# Tuning a minibinder against a Crp/Fnr family regulator

The starting design is a 67-residue minibinder with three helices, modelled against a putative bacterial transcriptional regulator of the Crp/Fnr family.

Target sequence: MNNIPWHDIAIFTDMPDADIDKVQKIFSTLKVERGEKIINEGDLGDEMFVLVSGRVRITKSMIIQGMTLPLQELQDTRKVLATLDGSLCPLFGEMALIDRDTRSATVETLEPSEFLVTNRDRFFALVKNEPEIGCHLLTALSRRLAATVRKNNSELVKLTTALALALTRSK

Starting design: GRKEELRESLELLKVASATDDEHDPAFEKVFARLESAIENGDDPDEVFDEIIKVFKAEIEFTKNAHV

Predicted structure:
């Protein structure tokens, strides 16, 4: 926990130092070698992670039905969603923490990596015991989710517009 | 003619994909397919059927993409 740049973690950026001291207690460190899958698509999970050192690749299955594709596209049944670098202290896994649903993607280390990890029980115990801190954290997480929804909606608009254009040309 | 139909579609799709600064790999694959089809004189009906399937798959993927 020492020398962690807590204010570089997005949900803690505006948090007073005294409150960060309390939040630190719900996190543990996890060190993982290169090439390990720390989250597997389809698993039930309840942990949230911050990558503080190293790099990870996030992938998800994609299926294109009823099409003869170039060989390269058939070999790309797993699509890369993102590559995350610990220098930016990115946070991930918060949806499974909040909603206790199956993991929607696989996360794999690309080099030796270090994470901060908490789970649903520890997180919500903090929220219950420190409701002002809890309100701050839930507000920050809600803002992250809203941004993700806006990004996905923007992408869907582009794709549906392109689909409509293609459909007008197919005949 | 039919080649011009492919060229027009390529330009319209380039405009549709340029709504922000983000690179979109799905559109890059479709652009490459259209460029190849124009060069080779591929049947536009087959090309558009392929493109429709790609966009449908990408829409479904985007609906479920999150971490």
């Amino acid at each position: 926990m020492n020398n962690i740049p807590w204010h570089d973690i997005a949900i803690f950026t505006d948090m007073p130092d005294a409150d960060i001291d309390k939040v630190q207690k719900i996190f543990s460190t996890l060190k993982v070698e290169r090439g390990e899958k720390i989250i597997n698509e389809g698993d039930l999970g309840d942990e949230m992670f911050v990558l503080v050192s190293g790099r990870v690749r996030i992938t998800k299955s994609m299926i294109i039905q009823g099409m003869t594709l170039p060989l390269q596209e058939l070999q790309d049944t797993r699509k890369v969603l993102a590559t995350l670098d610990g220098s930016l202290c990115p946070l991930f896994g918060e949806m499974a923490l909040i909603d206790r649903d199956t993991r929607s993607a696989t996360v794999e280390t690309l080099e030796p990596s270090e994470f901060l990890v908490t789970n649903r029980d520890r997180f919500f115990a903090l929220v219950k015991n420190e409701p002002e801190i809890g309100c701050h954290l839930l507000t920050a997480l809600s803002r992250r989710l809203a941004a993700t929804v806006r990004k996905n909606n923007s992408e869907l608009v582009k794709l549906t517009t392109a689909l409509a254009l293609a459909l007008t040309r197919s005949k | 003619g039919r080649k011009e139909e492919l060229r027009e579609s390529l330009e319209l799709l380039k405009v549709a994909s340029a709504t922000d600064d983000e690179h979109d790999p799905a559109f890059e694959k479709v652009f490459a397919r259209l460029e190849s089809a124009i060069e080779n004189g591929d049947d536009p009906d087959e090309v558009f059927d392929e493109i429709i399937k790609v966009f449908k798959a990408e829409i479904e993927f985007t609906k479920n993409a999150h971490v």

The binder's third helix makes most of the contacts. Its Ile52, Phe55 and Ile59 lie along a leucine-rich target helix that includes Leu159 and Leu163, while its Glu58 and Phe61 reach the neighbouring strands. The tail residues His66 and Val67 rest against the target's Met95 and Phe92, respectively.

All structures and effects here come from computer prediction, and none has been confirmed by experiment. Each mutant is built from, and compared with, the working design, meaning the best one so far.

## 1. I59E

The binder's Ile59 packs against the target's Leu159, Thr160 and Leu163. The I59E variant shows far poorer predicted binding, and the model cannot place it on the target with confidence. Burying a carboxylate among leucines probably strips it of water without offering a charged partner.

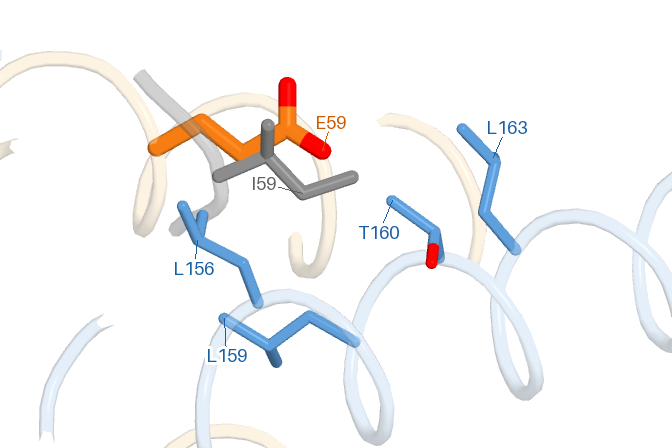
I59E laid onto the earlier pose, with the old side chain gray, the new one orange, and target residues Leu156, Leu159, Thr160 and Leu163 blue. Only one of the repeated predictions is pictured each time, with dashes for its possible hydrogen bonds; the text goes by what most predictions agree on, which may be fewer bonds.

## 2. F61I

The binder's Phe61 rests on the target's Lys60, Met62, Lys79 and Leu81. When it comes to F61I, predicted binding stays about where it was. Isoleucine keeps only Met62 and Lys79, suggesting that a smaller hydrophobic group can do the essential work. The working design retains phenylalanine.

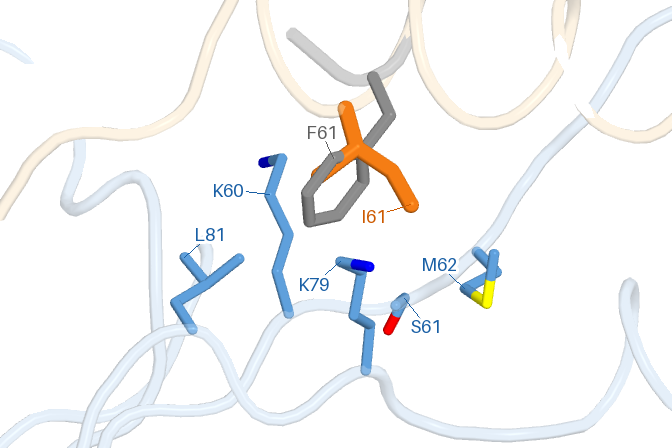
F61I with the target's Lys60, Met62, Lys79 and Leu81.

## 3. A65Y

In the binder's tail, Ala65 makes a backbone hydrogen bond to the target's Asn152. Once A65Y is introduced, the binder is expected to hold the target more loosely. Tyrosine reaches the target's Leu81, but the hydrogen bond goes, as does the packing of binder Glu58 on target Met62. The bulky ring may displace the tail.

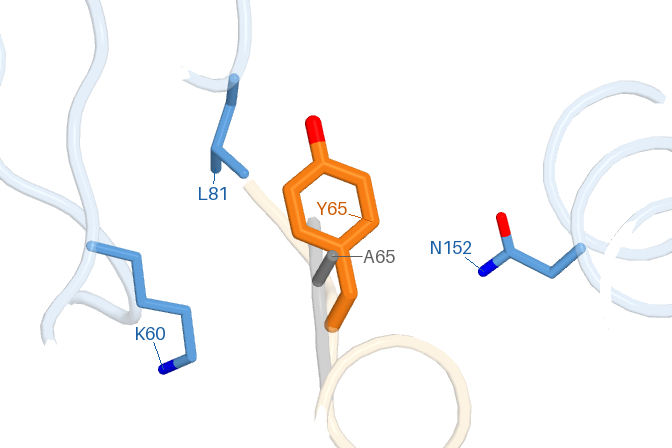
A65Y with the target's Lys60, Leu81 and Asn152.

## 4. A65E

The same alanine, hydrogen-bonded to target Asn152, now becomes glutamate. The A65E variant shows poorer computed binding. Glutamate only grazes the target's Lys60 and Asn152, and the hydrogen bond is lost again. Both substitutions suggest that a larger side chain sits awkwardly here.

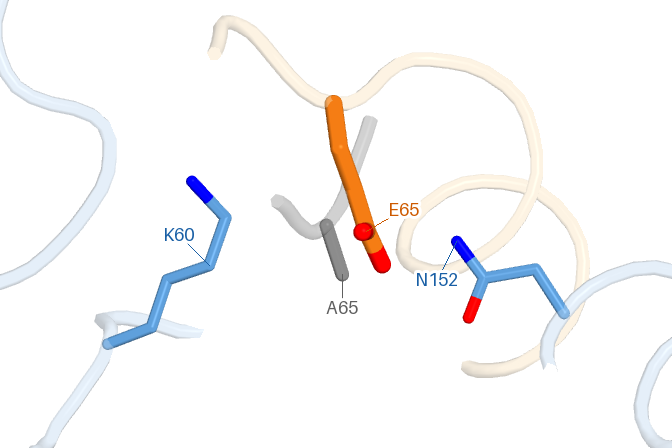
A65E near target Lys60 and Asn152, with the old binder laid onto the new pose.

## 5. E58D

The binder's Glu58 forms a salt bridge with the target's Lys79 and packs on Met62 and Leu159. With E58D, predicted binding gets worse. Aspartate keeps Leu159 but loses the other partners and lies near the target's negatively charged Glu155. Binder Asp24 also loses its salt bridge to target Lys158. Being one carbon shorter probably leaves the charge in the wrong place.

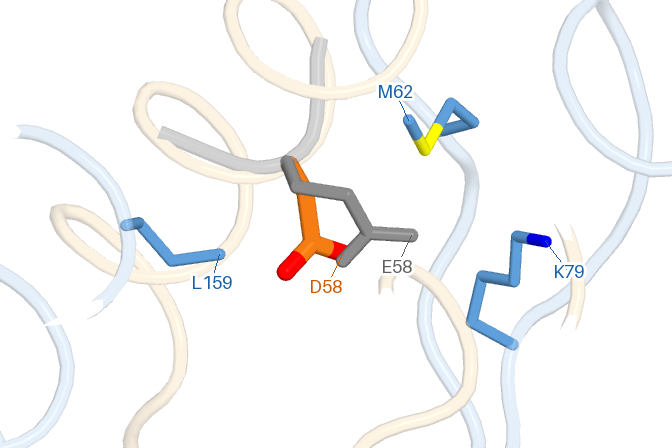
E58D with the target's Met62, Lys79 and Leu159.

## 6. I59F

Phenylalanine now replaces the binder's Ile59, which sits against target Leu159, Thr160 and Leu163. Once I59F is in place, the modelled grip loosens. The ring packs on the target's Leu156 and Leu159, while binder Ile52, Glu58 and Lys63 each lose packing. Shape seems to matter as well as hydrophobicity, with the ring perhaps crowding the helices.

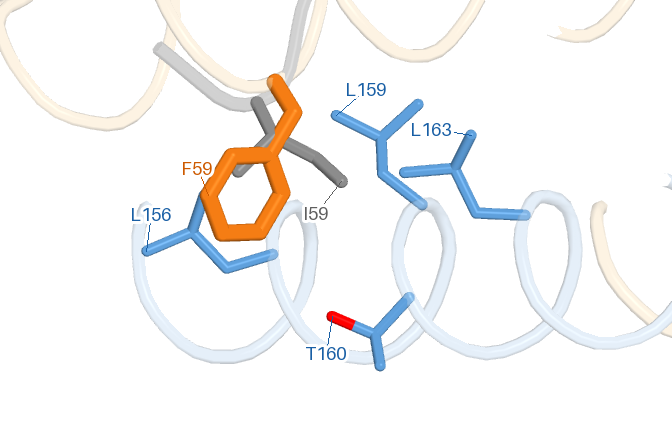
I59F with the target's Leu156, Leu159, Thr160 and Leu163.

## 7. L13V and F61Y

The binder's Leu13 packs on the target's Ala162 and Leu165, and its Phe61 covers the strand patch around Met62. The L13V/F61Y variant shows poorer predicted binding. Valine finds no lasting contact, and tyrosine keeps target Lys79 and Leu81 but leaves Lys60 and Met62. Lost packing at either site could be responsible.

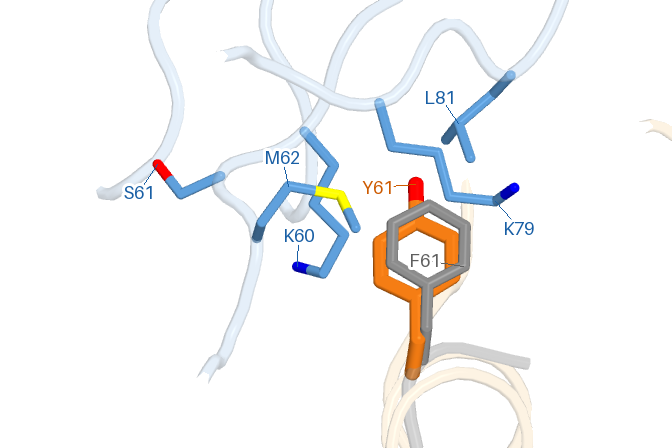
F61Y with the target's Lys60, Met62, Lys79 and Leu81.

## 8. L13P and A16G

Both changes fall in the binder's first helix, where Leu13 meets target Ala162 and Leu165, and Ala16 brushes Lys158, Thr161 and Leu165. For L13P with A16G, predicted binding gets far worse, and no reliable bound arrangement emerges. Proline cannot donate a backbone hydrogen bond and glycine adds flexibility, so either or both may unsettle the helix.

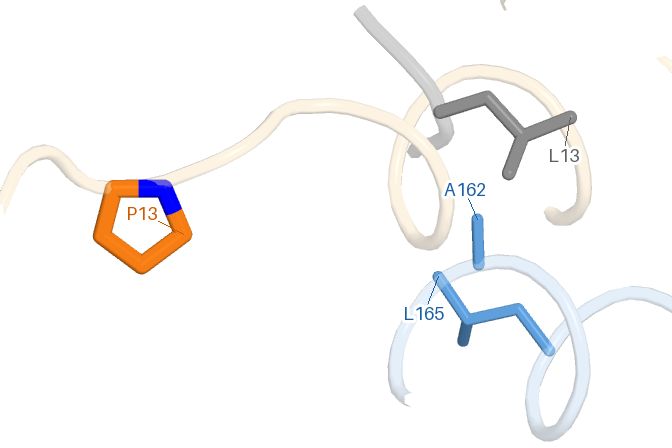
L13P laid onto the earlier pose, beside target Ala162 and Leu165.

## 9. E5D

The binder's Glu5 makes only glancing contact with the target's Arg169. With E5D, the binder is predicted to bind much as before. Aspartate forms a salt bridge with Arg169, and binder Arg2 hydrogen-bonds to that residue's backbone. Such pairs at an interface's edge probably gain little over contact with water. The change is not kept.

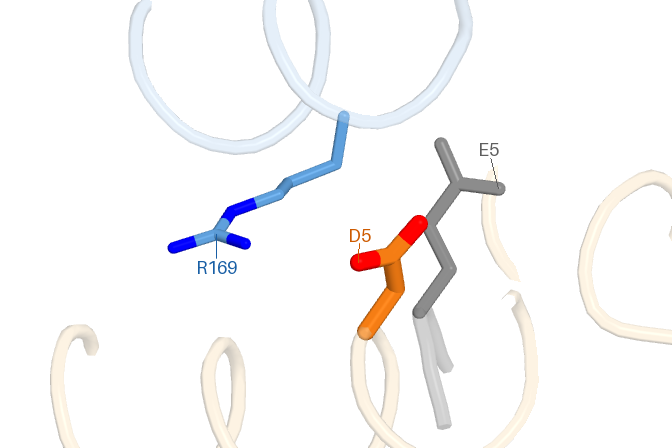
E5D beside the target's Arg169.

## 10. E58R and A65S

This mutant alters binder Glu58, the salt-bridge partner of target Lys79, and binder Ala65, which bonds to target Asn152. The E58R/A65S variant shows roughly unchanged computed binding. Arginine keeps only the packing on target Leu159, and serine touches the target lightly.

The binder also shifts, trading the contacts of its Leu13 for new ones through Leu12 and Ala16, while its Asp24 moves away from the like-charged target Glu155. These adjustments may offset the lost salt bridge. Neither change is carried forward.

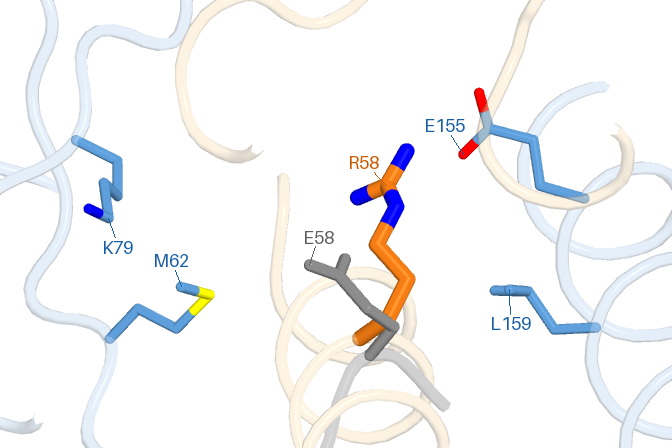
E58R with the target's Met62, Lys79, Glu155 and Leu159.

## 11. F48H

The binder's Phe48 packs on Arg169 and Ser170, near the end of the target chain. When it comes to F48H, predicted binding gets better, and this becomes the working design.

Histidine keeps Ser170, and the pose shifts. Binder Ala16, Phe27 and Val30 gain packing on target Leu159, Met62 and Leu74, respectively. Binder Leu13 lets go, and Asp24 leaves target Glu155. A more polar ring may suit this spot, though the benefit could lie in the overall reseating.

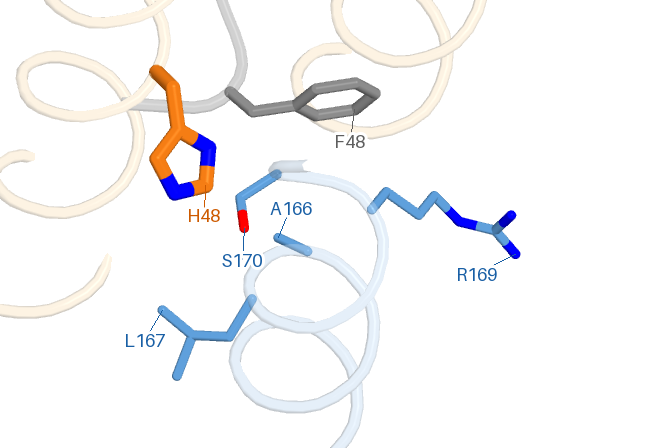
F48H with the target's Ala166, Leu167, Arg169 and Ser170.

## 12. R33S

In the working design, binder Arg33 hydrogen-bonds to the backbone of target Pro70 and forms a salt bridge with Glu73. Once R33S is introduced, the binder is expected to bind more tightly, and the change is kept.

Serine merely skims the target's Leu71 and Leu74. Binder Val30 gains packing on target Ile64, while binder Glu50 loses a hydrogen bond to the backbone of target Thr68. The contacts do not clearly explain the gain, though a smaller side chain may let the surfaces settle together.

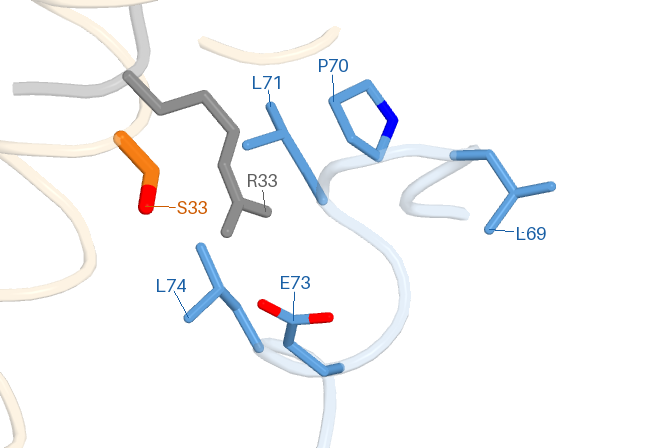
R33S with the target's Pro70, Leu71, Glu73 and Leu74.

## 13. T19I and E58Q

The binder's Thr19 lies in a loop with no persistent target contact, while its Glu58 still pairs with target Lys79. The T19I/E58Q variant shows poorer predicted binding. Isoleucine barely reaches the target's Lys79 and Leu81. Glutamine preserves the packing and replaces the salt bridge with a hydrogen bond. Binder Leu12 also loses target Ala166. This mutant cannot tell us which change is costly.

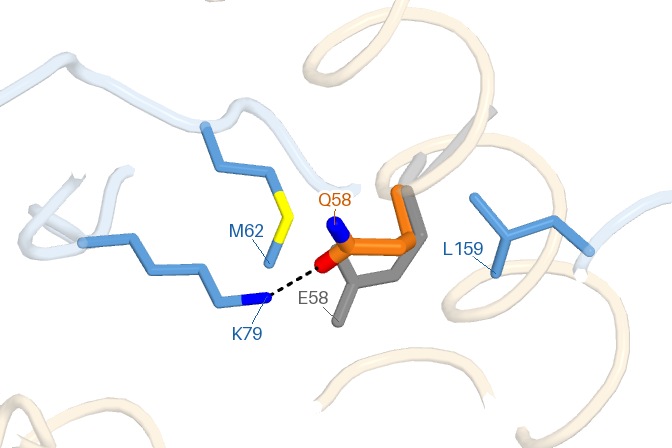
E58Q with the target's Met62, Lys79 and Leu159.

## 14. T62F

The binder's Thr62 packs on the target's Glu155 and Leu156. With T62F, computed binding gets worse. Phenylalanine keeps those contacts and adds target Lys79 and Leu159, but binder Phe27 loses Lys79 and binder Lys63 loses target Leu156. The ring appears to gain its contacts at its neighbours' expense.

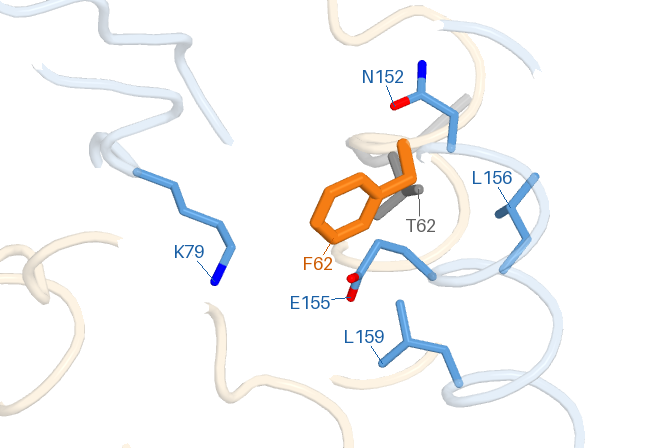
T62F with the target's Lys79, Glu155, Leu156 and Leu159.

## 15. A16L

The binder's Ala16 now rests on the target's Leu159. Once A16L is in place, the binder is predicted to bind more loosely. Leucine adds target Lys158, but binder Leu12 slips from target Leu165 and Ala166 to Ala162. The extra bulk probably nudges the first helix out of its seat.

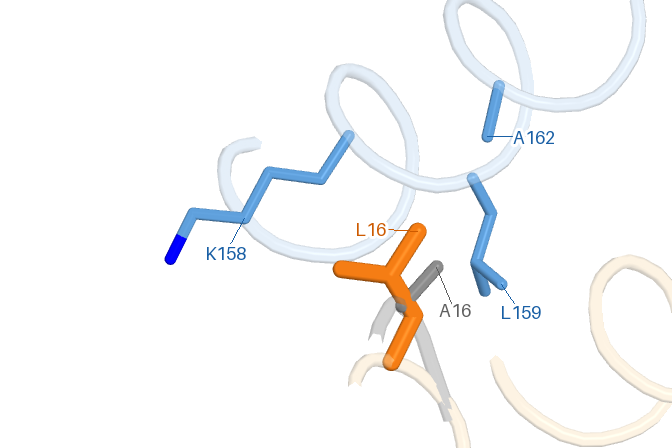
A16L with the target's Lys158, Leu159 and Ala162.

## 16. L12V and E22A

The binder's Leu12 packs on the target's Leu165 and Ala166, and its loop residue Glu22 lies against target Ala82. The L12V/E22A variant shows far poorer modelled binding. Valine touches target Ala162 instead, and alanine moves to Val80. Valine is shorter and less suited to helices than leucine, which may matter, but the loop change could contribute too.

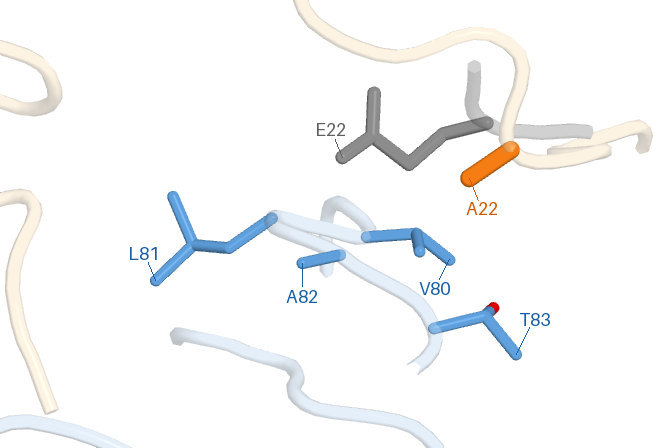
E22A with the target's Val80, Leu81, Ala82 and Thr83.

## 17. F27D and E58Q

The binder's Phe27 packs on the target's Met62, Thr77 and Lys79, the same lysine that pairs with binder Glu58. For F27D with E58Q, predicted binding gets better, and both changes join the working design.

Asp27 takes over the salt bridge to target Lys79, while Gln58 hydrogen-bonds to that lysine and still packs on Met62 and Leu159. Binder Ala18 gains a backbone hydrogen bond to target Lys158, although Ala65 loses its bond to target Asn152. One acid and one neutral amide may suit the lysine well. E58Q also appeared in the less favorable mutant 13, and neither change is tested alone, so the credit belongs to the pair.

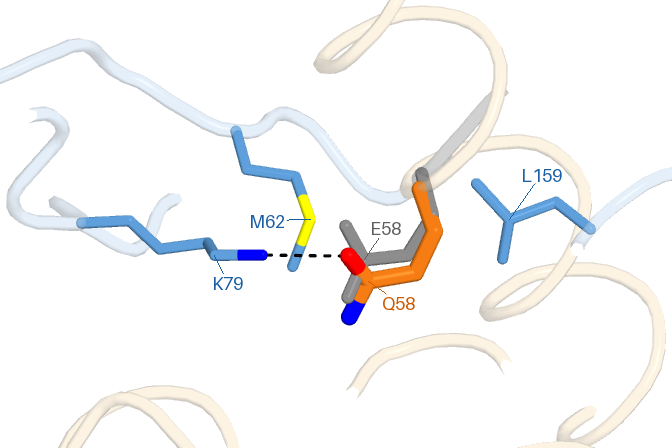
E58Q with the target's Met62, Lys79 and Leu159.

## 18. L12E

The binder's Leu12 still sits against target Leu165 and Ala166. With L12E, the binder is expected to bind about as before. Glutamate keeps Leu165 and forms a salt bridge with target Arg169, while binder Ala18 and Thr62 lose backbone hydrogen bonds. Its long side chain can apparently both pack and reach a charge, with gains and losses cancelling. Leucine stays.

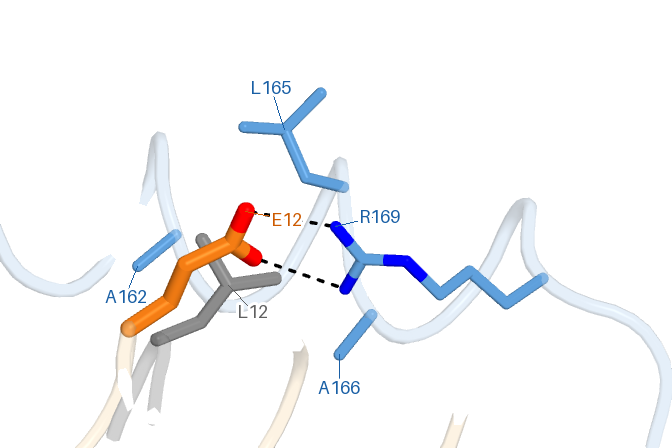
L12E with the target's Ala162, Leu165, Ala166 and Arg169.

## The final design

The best design is mutant 17, carrying F27D, R33S, F48H and E58Q. Its predicted binding is far better than that of the start, and its interface is modelled with confidence.

Final design: GRKEELRESLELLKVASATDDEHDPADEKVFASLESAIENGDDPDEVHDEIIKVFKAQIEFTKNAHV

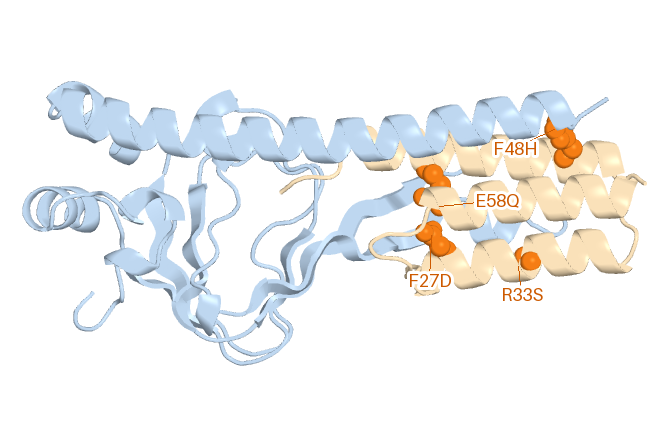
The final complex, with the target pale blue, the binder pale orange and the changed side chains as orange spheres.

## What this target wants

The predictions favor a hydrophobic stripe against the target helix from Leu156 to Leu167, supplied by binder Ile52, Phe55 and Ile59. Of these, only position 59 was varied, and isoleucine beats both a charge and a ring. On the target's strands, binder position 61 accepts phenylalanine or isoleucine. The untested tail residues His66 and Val67 keep their contacts around target Met95 and Phe92.

The target's Lys79 is best served here by binder Asp27 together with Gln58. At the edges, the models prefer histidine at binder position 48 and a small serine at 33. Position 12 takes leucine or glutamate, both long enough to reach target Leu165.

The predictions argue against added bulk at binder positions 16, 62 and 65, aspartate at 58, and helix-breaking residues in the first helix. Extra salt bridges to target Arg169 bring no clear computed gain, and a new contact is best judged alongside the ones it displaces.